# Tuning a helical minibinder against a bacterial DUF86 protein

The starting design is a 68-residue minibinder that lays two helices across a mostly helical face of its target, a bacterial DUF86 domain-containing protein. Every structure and binding outcome here comes from computation, not experiment.

Target: MRPEDTVRLRHLTEAATKAIGYSTDRTRADLDSDELLRLGLTKLVEIVGEAAKQVSPEVRTSYPEVPWTAAARMRDRLIHHYFDINLDLLWQTVTTDLPQLLAALPDIDDADPDLV

Starting design: EEEEEDESMEEEFLRALEALLYSPGPEADEFLFELLDVRSNGSREEARELLRAIRAFIEAIREEKRER

Modelled complex:
Amino acid sequence: MRPEDTVRLRHLTEAATKAIGYSTDRTRADLDSDELLRLGLTKLVEIVGEAAKQVSPEVRTSYPEVPWTAAARMRDRLIHHYFDINLDLLWQTVTTDLPQLLAALPDIDDADPDLV
Amino acid sequence: EEEEEDESMEEEFLRALEALLYSPGPEADEFLFELLDVRSNGSREEARELLRAIRAFIEAIREEKRER
């Protein structure tokens, strides 16, 4: 695994973990009333999508259970216009898609780039 | 001095967040992670220090964009 892929996987995992954590014990309605939560989760999903877009084909082949294409498109599906974010889709992404993505990811904290 | 008054910590967080959304790069990403953590778990003093640092970072980026 290339060092750049390790960094991208770490960023993806951290952003997904934070987004899930900040949505814990919240509701869909909180996206309407809490602008900081709404924008923060949007940016976290953007970070996930960007990292997923940039992993190498080798990583994609090594972890085929990870939905790389869907993850990469998460950002594109949410933001057609900077101030017109699809909040239903954002909520689904954070509460359903990100947990599935995170569960499919390898444990990069144990990854040792020197072993390969 | 024609700047808007800072009425609340929440408004300062929102301004910082919005500025970070439009700032590409890993440094802005790190500030975003810190901002969300401090909002959830930080003291008011930690929040003020972070917000000051973010404002300085954003101003530095804007200054670079203005130079020709």

On binder helix 1, F13, L14, L17 and L21 cover the target's stretch from E35 to K43, while E10 and E18 sit near like charges, target D34 and E35. On helix 2, F33 nestles among target E14, A15, K18, L44 and I47, with binder D29, L32 and L36 packing alongside. Binder R39 forms a salt bridge with target D34.

## 1. F13L/Y22Q/R39Q

Predicted affinity is lower for F13L/Y22Q/R39Q, so the start remains the working design. Originally, binder F13 and R39 rest on target L36, R39 pairs with target D34, and binder Y22 grazes target Y82 and F83. The variant cannot be placed reliably, leaving the responsible mutation unclear.

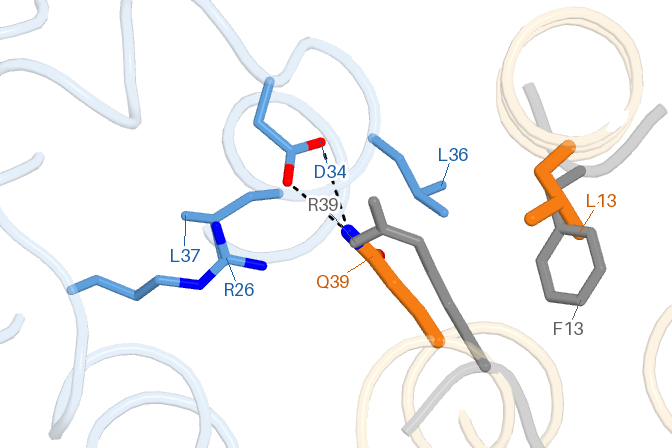
R39Q and F13L near target D34 and L36, with old side chains gray, new ones orange and target residues blue. In every panel, a dashed line is a polar contact in that particular model; the text goes by what most predictions agree on, which may be fewer bonds.

## 2. F13W/L32Q/L36K

F13W/L32Q/L36K also lowers predicted affinity. Binder L32 ordinarily lies against target K43, and binder L36 against target Y22, G40 and L44. No dependable pose emerges, but polar replacements plausibly suit this greasy patch poorly, and tryptophan may crowd target L36.

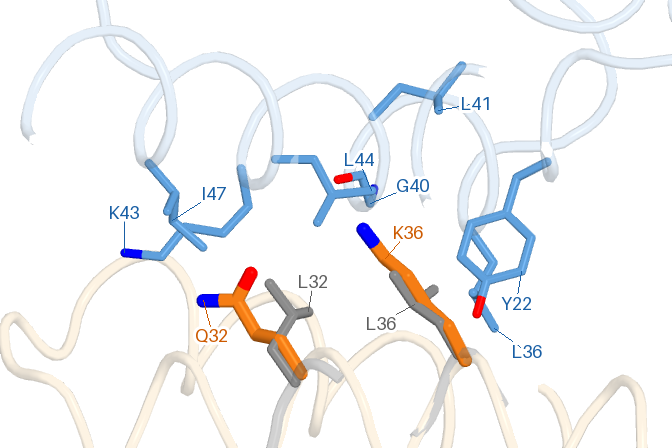
L36K and L32Q, overlaid on the earlier design's pose, near target Y22, G40, K43 and L44.

## 3. E18K/S23V

With E18K/S23V, predicted affinity is higher, and this becomes the working design. Where binder E18 faced the like charge of target E35, lysine makes a salt bridge and also leans on target L39. Binder V23 loses serine's faint touch on target K43. Turning repulsion into attraction is the likelier explanation, although the mutations are not tested separately.

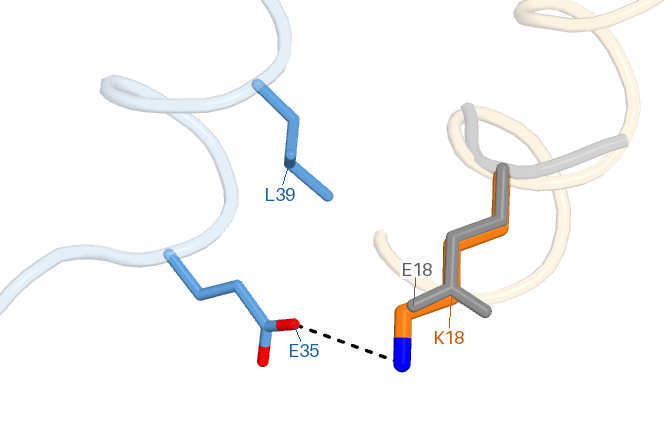
E18K beside target E35 and L39.

## 4. F33Y/R39Y

The F33Y/R39Y variant has lower predicted affinity and is dropped. Binder Y33 keeps much of phenylalanine's packing but loses target E14 and a backbone hydrogen bond to target Y22. Binder Y39 holds target L36 without the bridge to D34. Binder D29, meanwhile, trades its hydrogen bond to target H11 for a salt bridge with K43, suggesting that helix 2 settles differently.

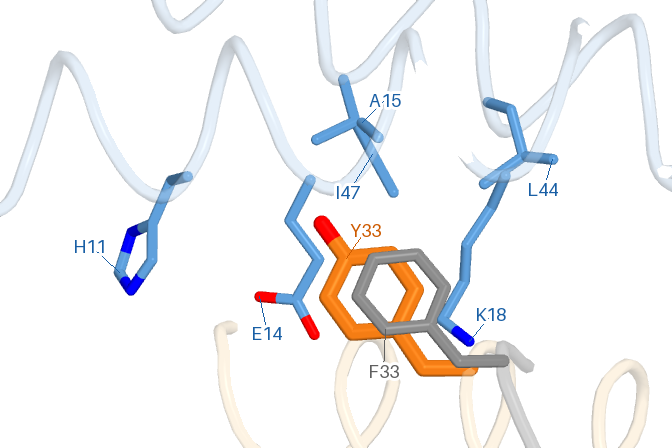
F33Y among target E14, A15, K18, L44 and I47.

## 5. F13V/K18I/D37E

Predicted affinity is far lower after F13V/K18I/D37E, and the binding position becomes uncertain. Isoleucine cannot keep the salt bridge to target E35, and valine offers target L36 less surface than phenylalanine, so both may weaken helix 1's hold. Binder D37 had a backbone hydrogen bond to target Y22, whose fate is unknown.

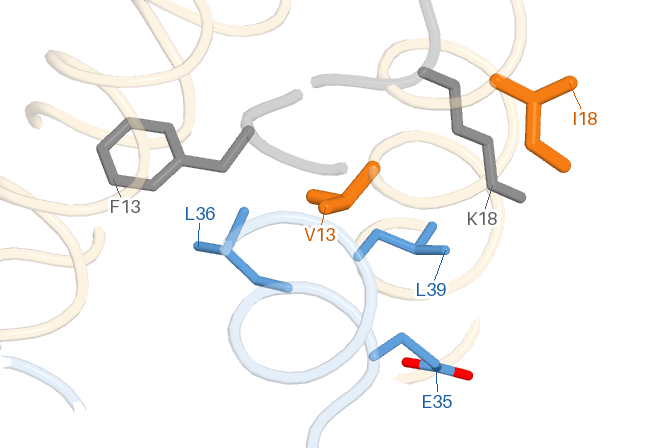
K18I and F13V near target E35, L36 and L39.

## 6. L14P/L32W

L14P/L32W gives much lower predicted affinity. In the working design, binder L14 covers target E35 and L36, and binder L32 meets target K43 and L44. The variant has no trustworthy pose, but proline tends to break helices, and tryptophan may be too bulky for leucine's space.

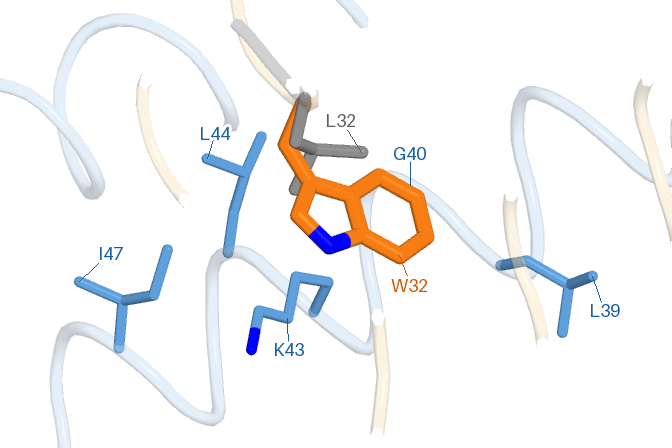
L32W beside target G40, K43 and L44.

## 7. E7R/F13L/S40R

E7R/F13L/S40R brings higher predicted affinity, and all three mutations carry forward. Binder S40 had no lasting contact, whereas arginine reaches the backbone of target G21 with a hydrogen bond and lies against Y22. Binder D37 gains a hydrogen bond to that tyrosine too.

These additions may outweigh lighter packing elsewhere: binder L13 only brushes target L36, and binder L17 and F33 lose target G40 and I47, respectively. Binder position 7 makes no steady contact either way.

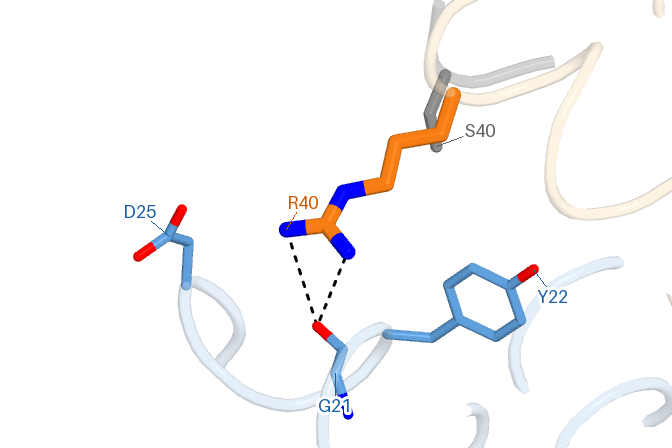
S40R near target G21, Y22 and D25.

## 8. L17V/D29R/F33T

Against this new working design, L17V/D29R/F33T has far lower predicted affinity. Binder F33 spanned target H11, E14, A15, K18 and L44, but threonine merely skims the surface. Binder R29 keeps target I47 while losing H11, and binder V17 still reaches target L39 and adds L36. The damage therefore probably lies on helix 2.

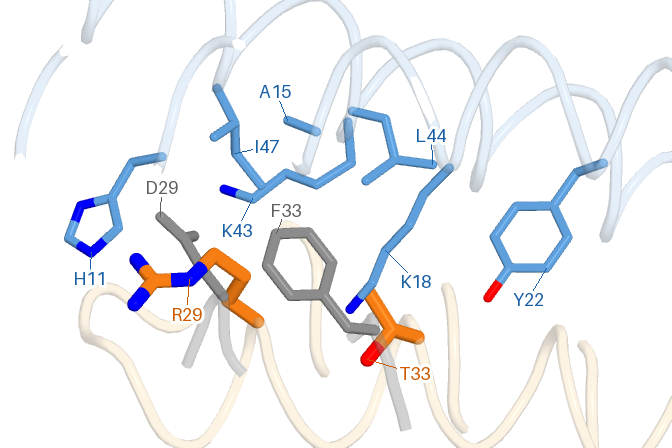
F33T and D29R near target H11, K18, L44 and I47.

## 9. L17M/L36A/R40H

Predicted affinity is again much lower with L17M/L36A/R40H, which finds no convincing bound arrangement. Alanine may be too small to replace leucine beside target Y22, and histidine may not match arginine's reach to target G21. Methionine's effect on the contact with target L39 is unknown.

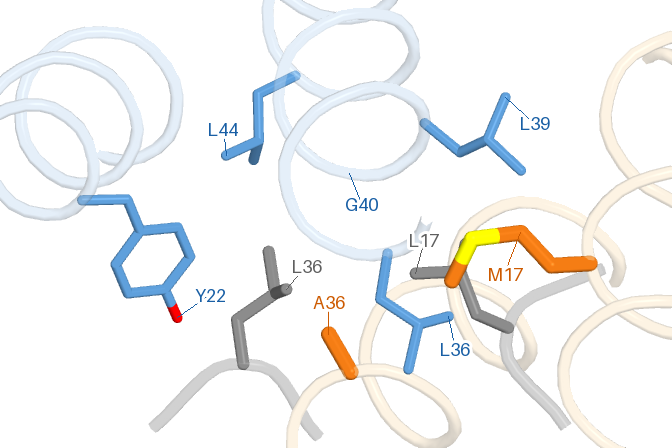
L17M and L36A near target Y22, L39, G40 and L44.

## 10. L21V/L36V

L21V/L36V yields higher predicted affinity and becomes the working design. Binder V21 gives up target L39 but adds a backbone hydrogen bond to K43. Binder V36 keeps target Y22 while releasing G40 and L44.

Elsewhere, binder L13 and L17 regain target L36 and G40, and binder D37 exchanges its hydrogen bond to target Y22 for packing against K18. Shorter, still hydrophobic side chains may let the helices seat more comfortably.

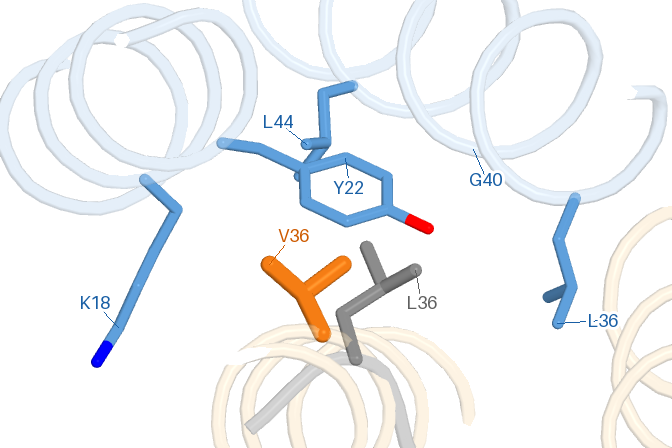
L36V beside target Y22, G40 and L44.

## 11. V21G/F33K/R39Y

For V21G/F33K/R39Y, predicted affinity is far lower. With no reliable pose, the reasons are guesses from chemistry. Glycine removes the side chain lying on target K43 and can loosen a helix, while lysine brings positive charge to the aromatic site beside target K18. Tyrosine may not reproduce arginine's hydrogen bond to target Y22.

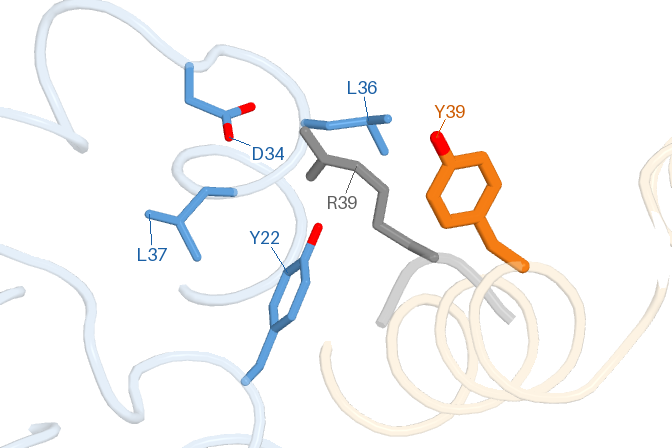
R39Y, overlaid on the earlier design's pose, near target Y22, D34 and L36.

## 12. D29H/L32M

D29H/L32M comes out with lower predicted affinity. Histidine preserves aspartate's hydrogen bond to target H11 and its packing against H11 and I47. Methionine keeps target K43 but loses L44, so leucine's branched shape may fit better. The contacts do not reveal whether histidine also carries a cost.

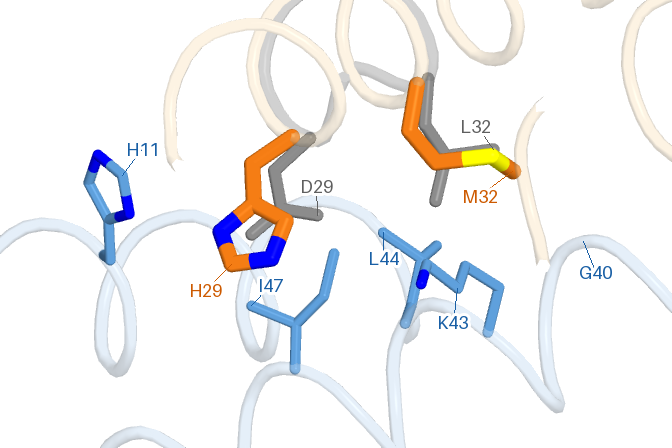
D29H and L32M near target H11, K43, L44 and I47.

## 13. V21I/E30Y/F33L

Much lower predicted affinity follows V21I/E30Y/F33L. Of phenylalanine's partners, binder L33 retains only target K18, and binder D29 lets go of target H11. Binder I21 shifts from target K43 to L39 and Y82. Tyrosine removes a like-charge pairing with target E14 but makes no stable contact. Hydrophobicity alone seems insufficient at binder position 33, though that mutation is not isolated.

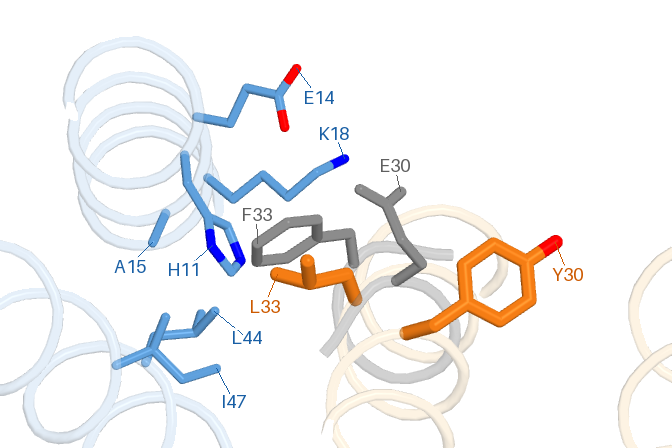
F33L and E30Y near target H11, E14, K18 and L44.

## 14. E1S/P26E/R39H

Predicted affinity is higher with E1S/P26E/R39H, which becomes the working design. Binder H39 keeps arginine's hydrogen bond to target Y22 and its packing against Y22 and L36. It sheds both the salt bridge to target D34 and the repulsion from target R26, so a largely neutral ring may suit these mixed charges.

Binder S1 has no steady contact and binder E26 only grazes target V7 and H11, but either could contribute.

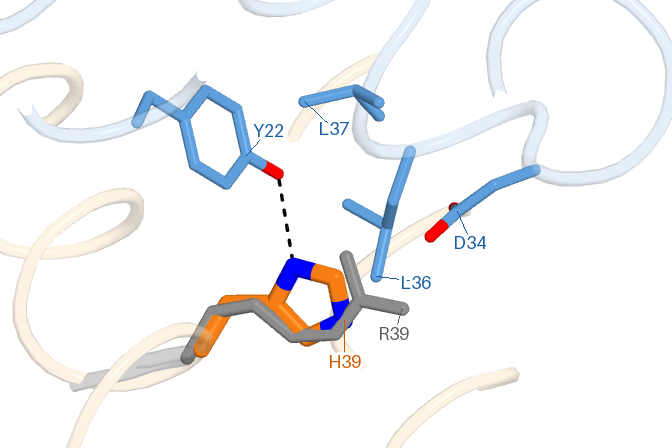
R39H beside target Y22, D34 and L36.

## 15. E10Q/D29T/V36L

E10Q/D29T/V36L leaves predicted affinity far lower. Binder T29 loses target H11 and scarcely reaches I47. Restored binder L36 picks up target L44, but binder L32 loses it, and binder D37 comes off target K18. Binder position 10 remains peripheral, so disturbed seating of helix 2 is the likely cause.

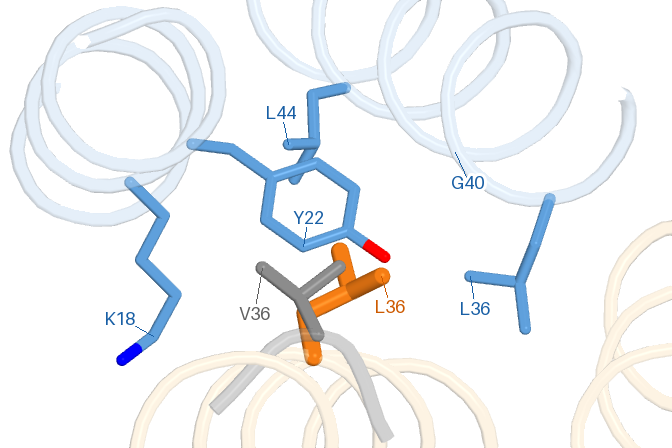
V36L near target K18, Y22 and L44.

## 16. P24D/F33Y/V36L

P24D/F33Y/V36L has lower predicted affinity and is not kept. Binder D24 gains a salt bridge to target K43, and binder L36 adds target G40. However, binder Y33 loses target H11 and A15 despite gaining a backbone hydrogen bond to Y22, and binder D37, H39 and R40 each lose packing. The gains apparently fail to offset a looser helix 2.

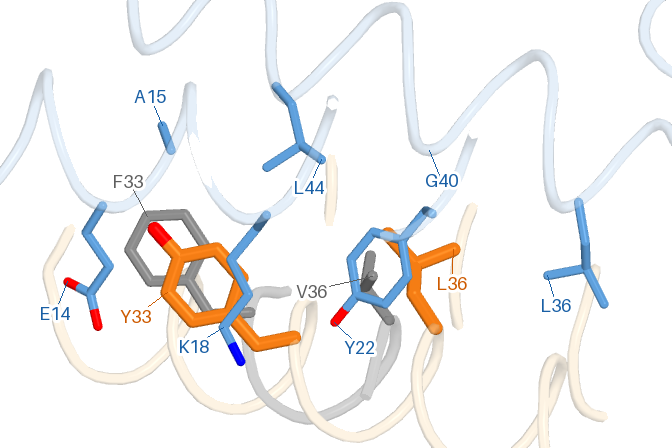
F33Y and V36L near target E14, K18, Y22, G40 and L44.

## What this target wants from a binder

The best design is variant 14, with far higher predicted affinity than the start and a confidently modelled interface. It carries E1S/E7R/F13L/E18K/L21V/S23V/P26E/L36V/R39H/S40R.

Final design: SEEEEDRSMEEELLRALKALVYVPGEEADEFLFELVDVHRNGSREEARELLRAIRAFIEAIREEKRER

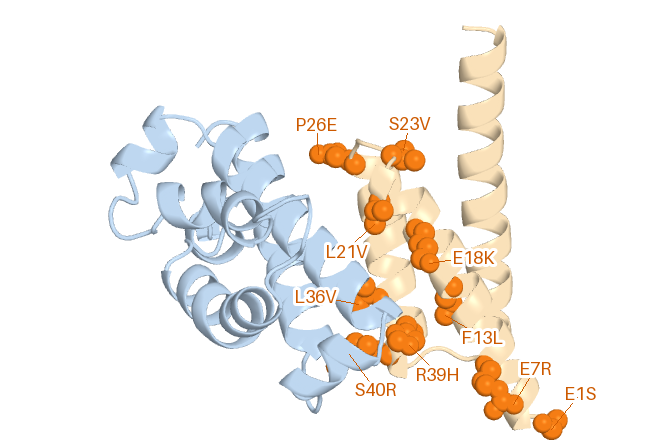
The final complex, with the target pale blue, the binder pale orange and side chains that differ from the start as orange spheres.

Because mutations came in groups, individual preferences are inferred. On binder helix 1, the predictions favor leucines at 13, 14 and 17 over the target's L36 and L39 patch, lysine at 18 opposite target E35, and valine at 21 against target K43.

On binder helix 2, they favor phenylalanine at 33, supported by aspartate at 29 bonding to target H11 and leucine at 32 against target K43 and L44. Around target Y22, the binder does best with a compact valine at 36, histidine at 39 and an arginine at 40 that reaches the backbone of target G21. Binder D37 completes this edge with a salt bridge to target K18.

The predictions argue against replacing binder D29, L32 or F33, putting proline or glycine on helix 1's contact face, making position 36 charged or tiny, and placing an acid opposite target E35.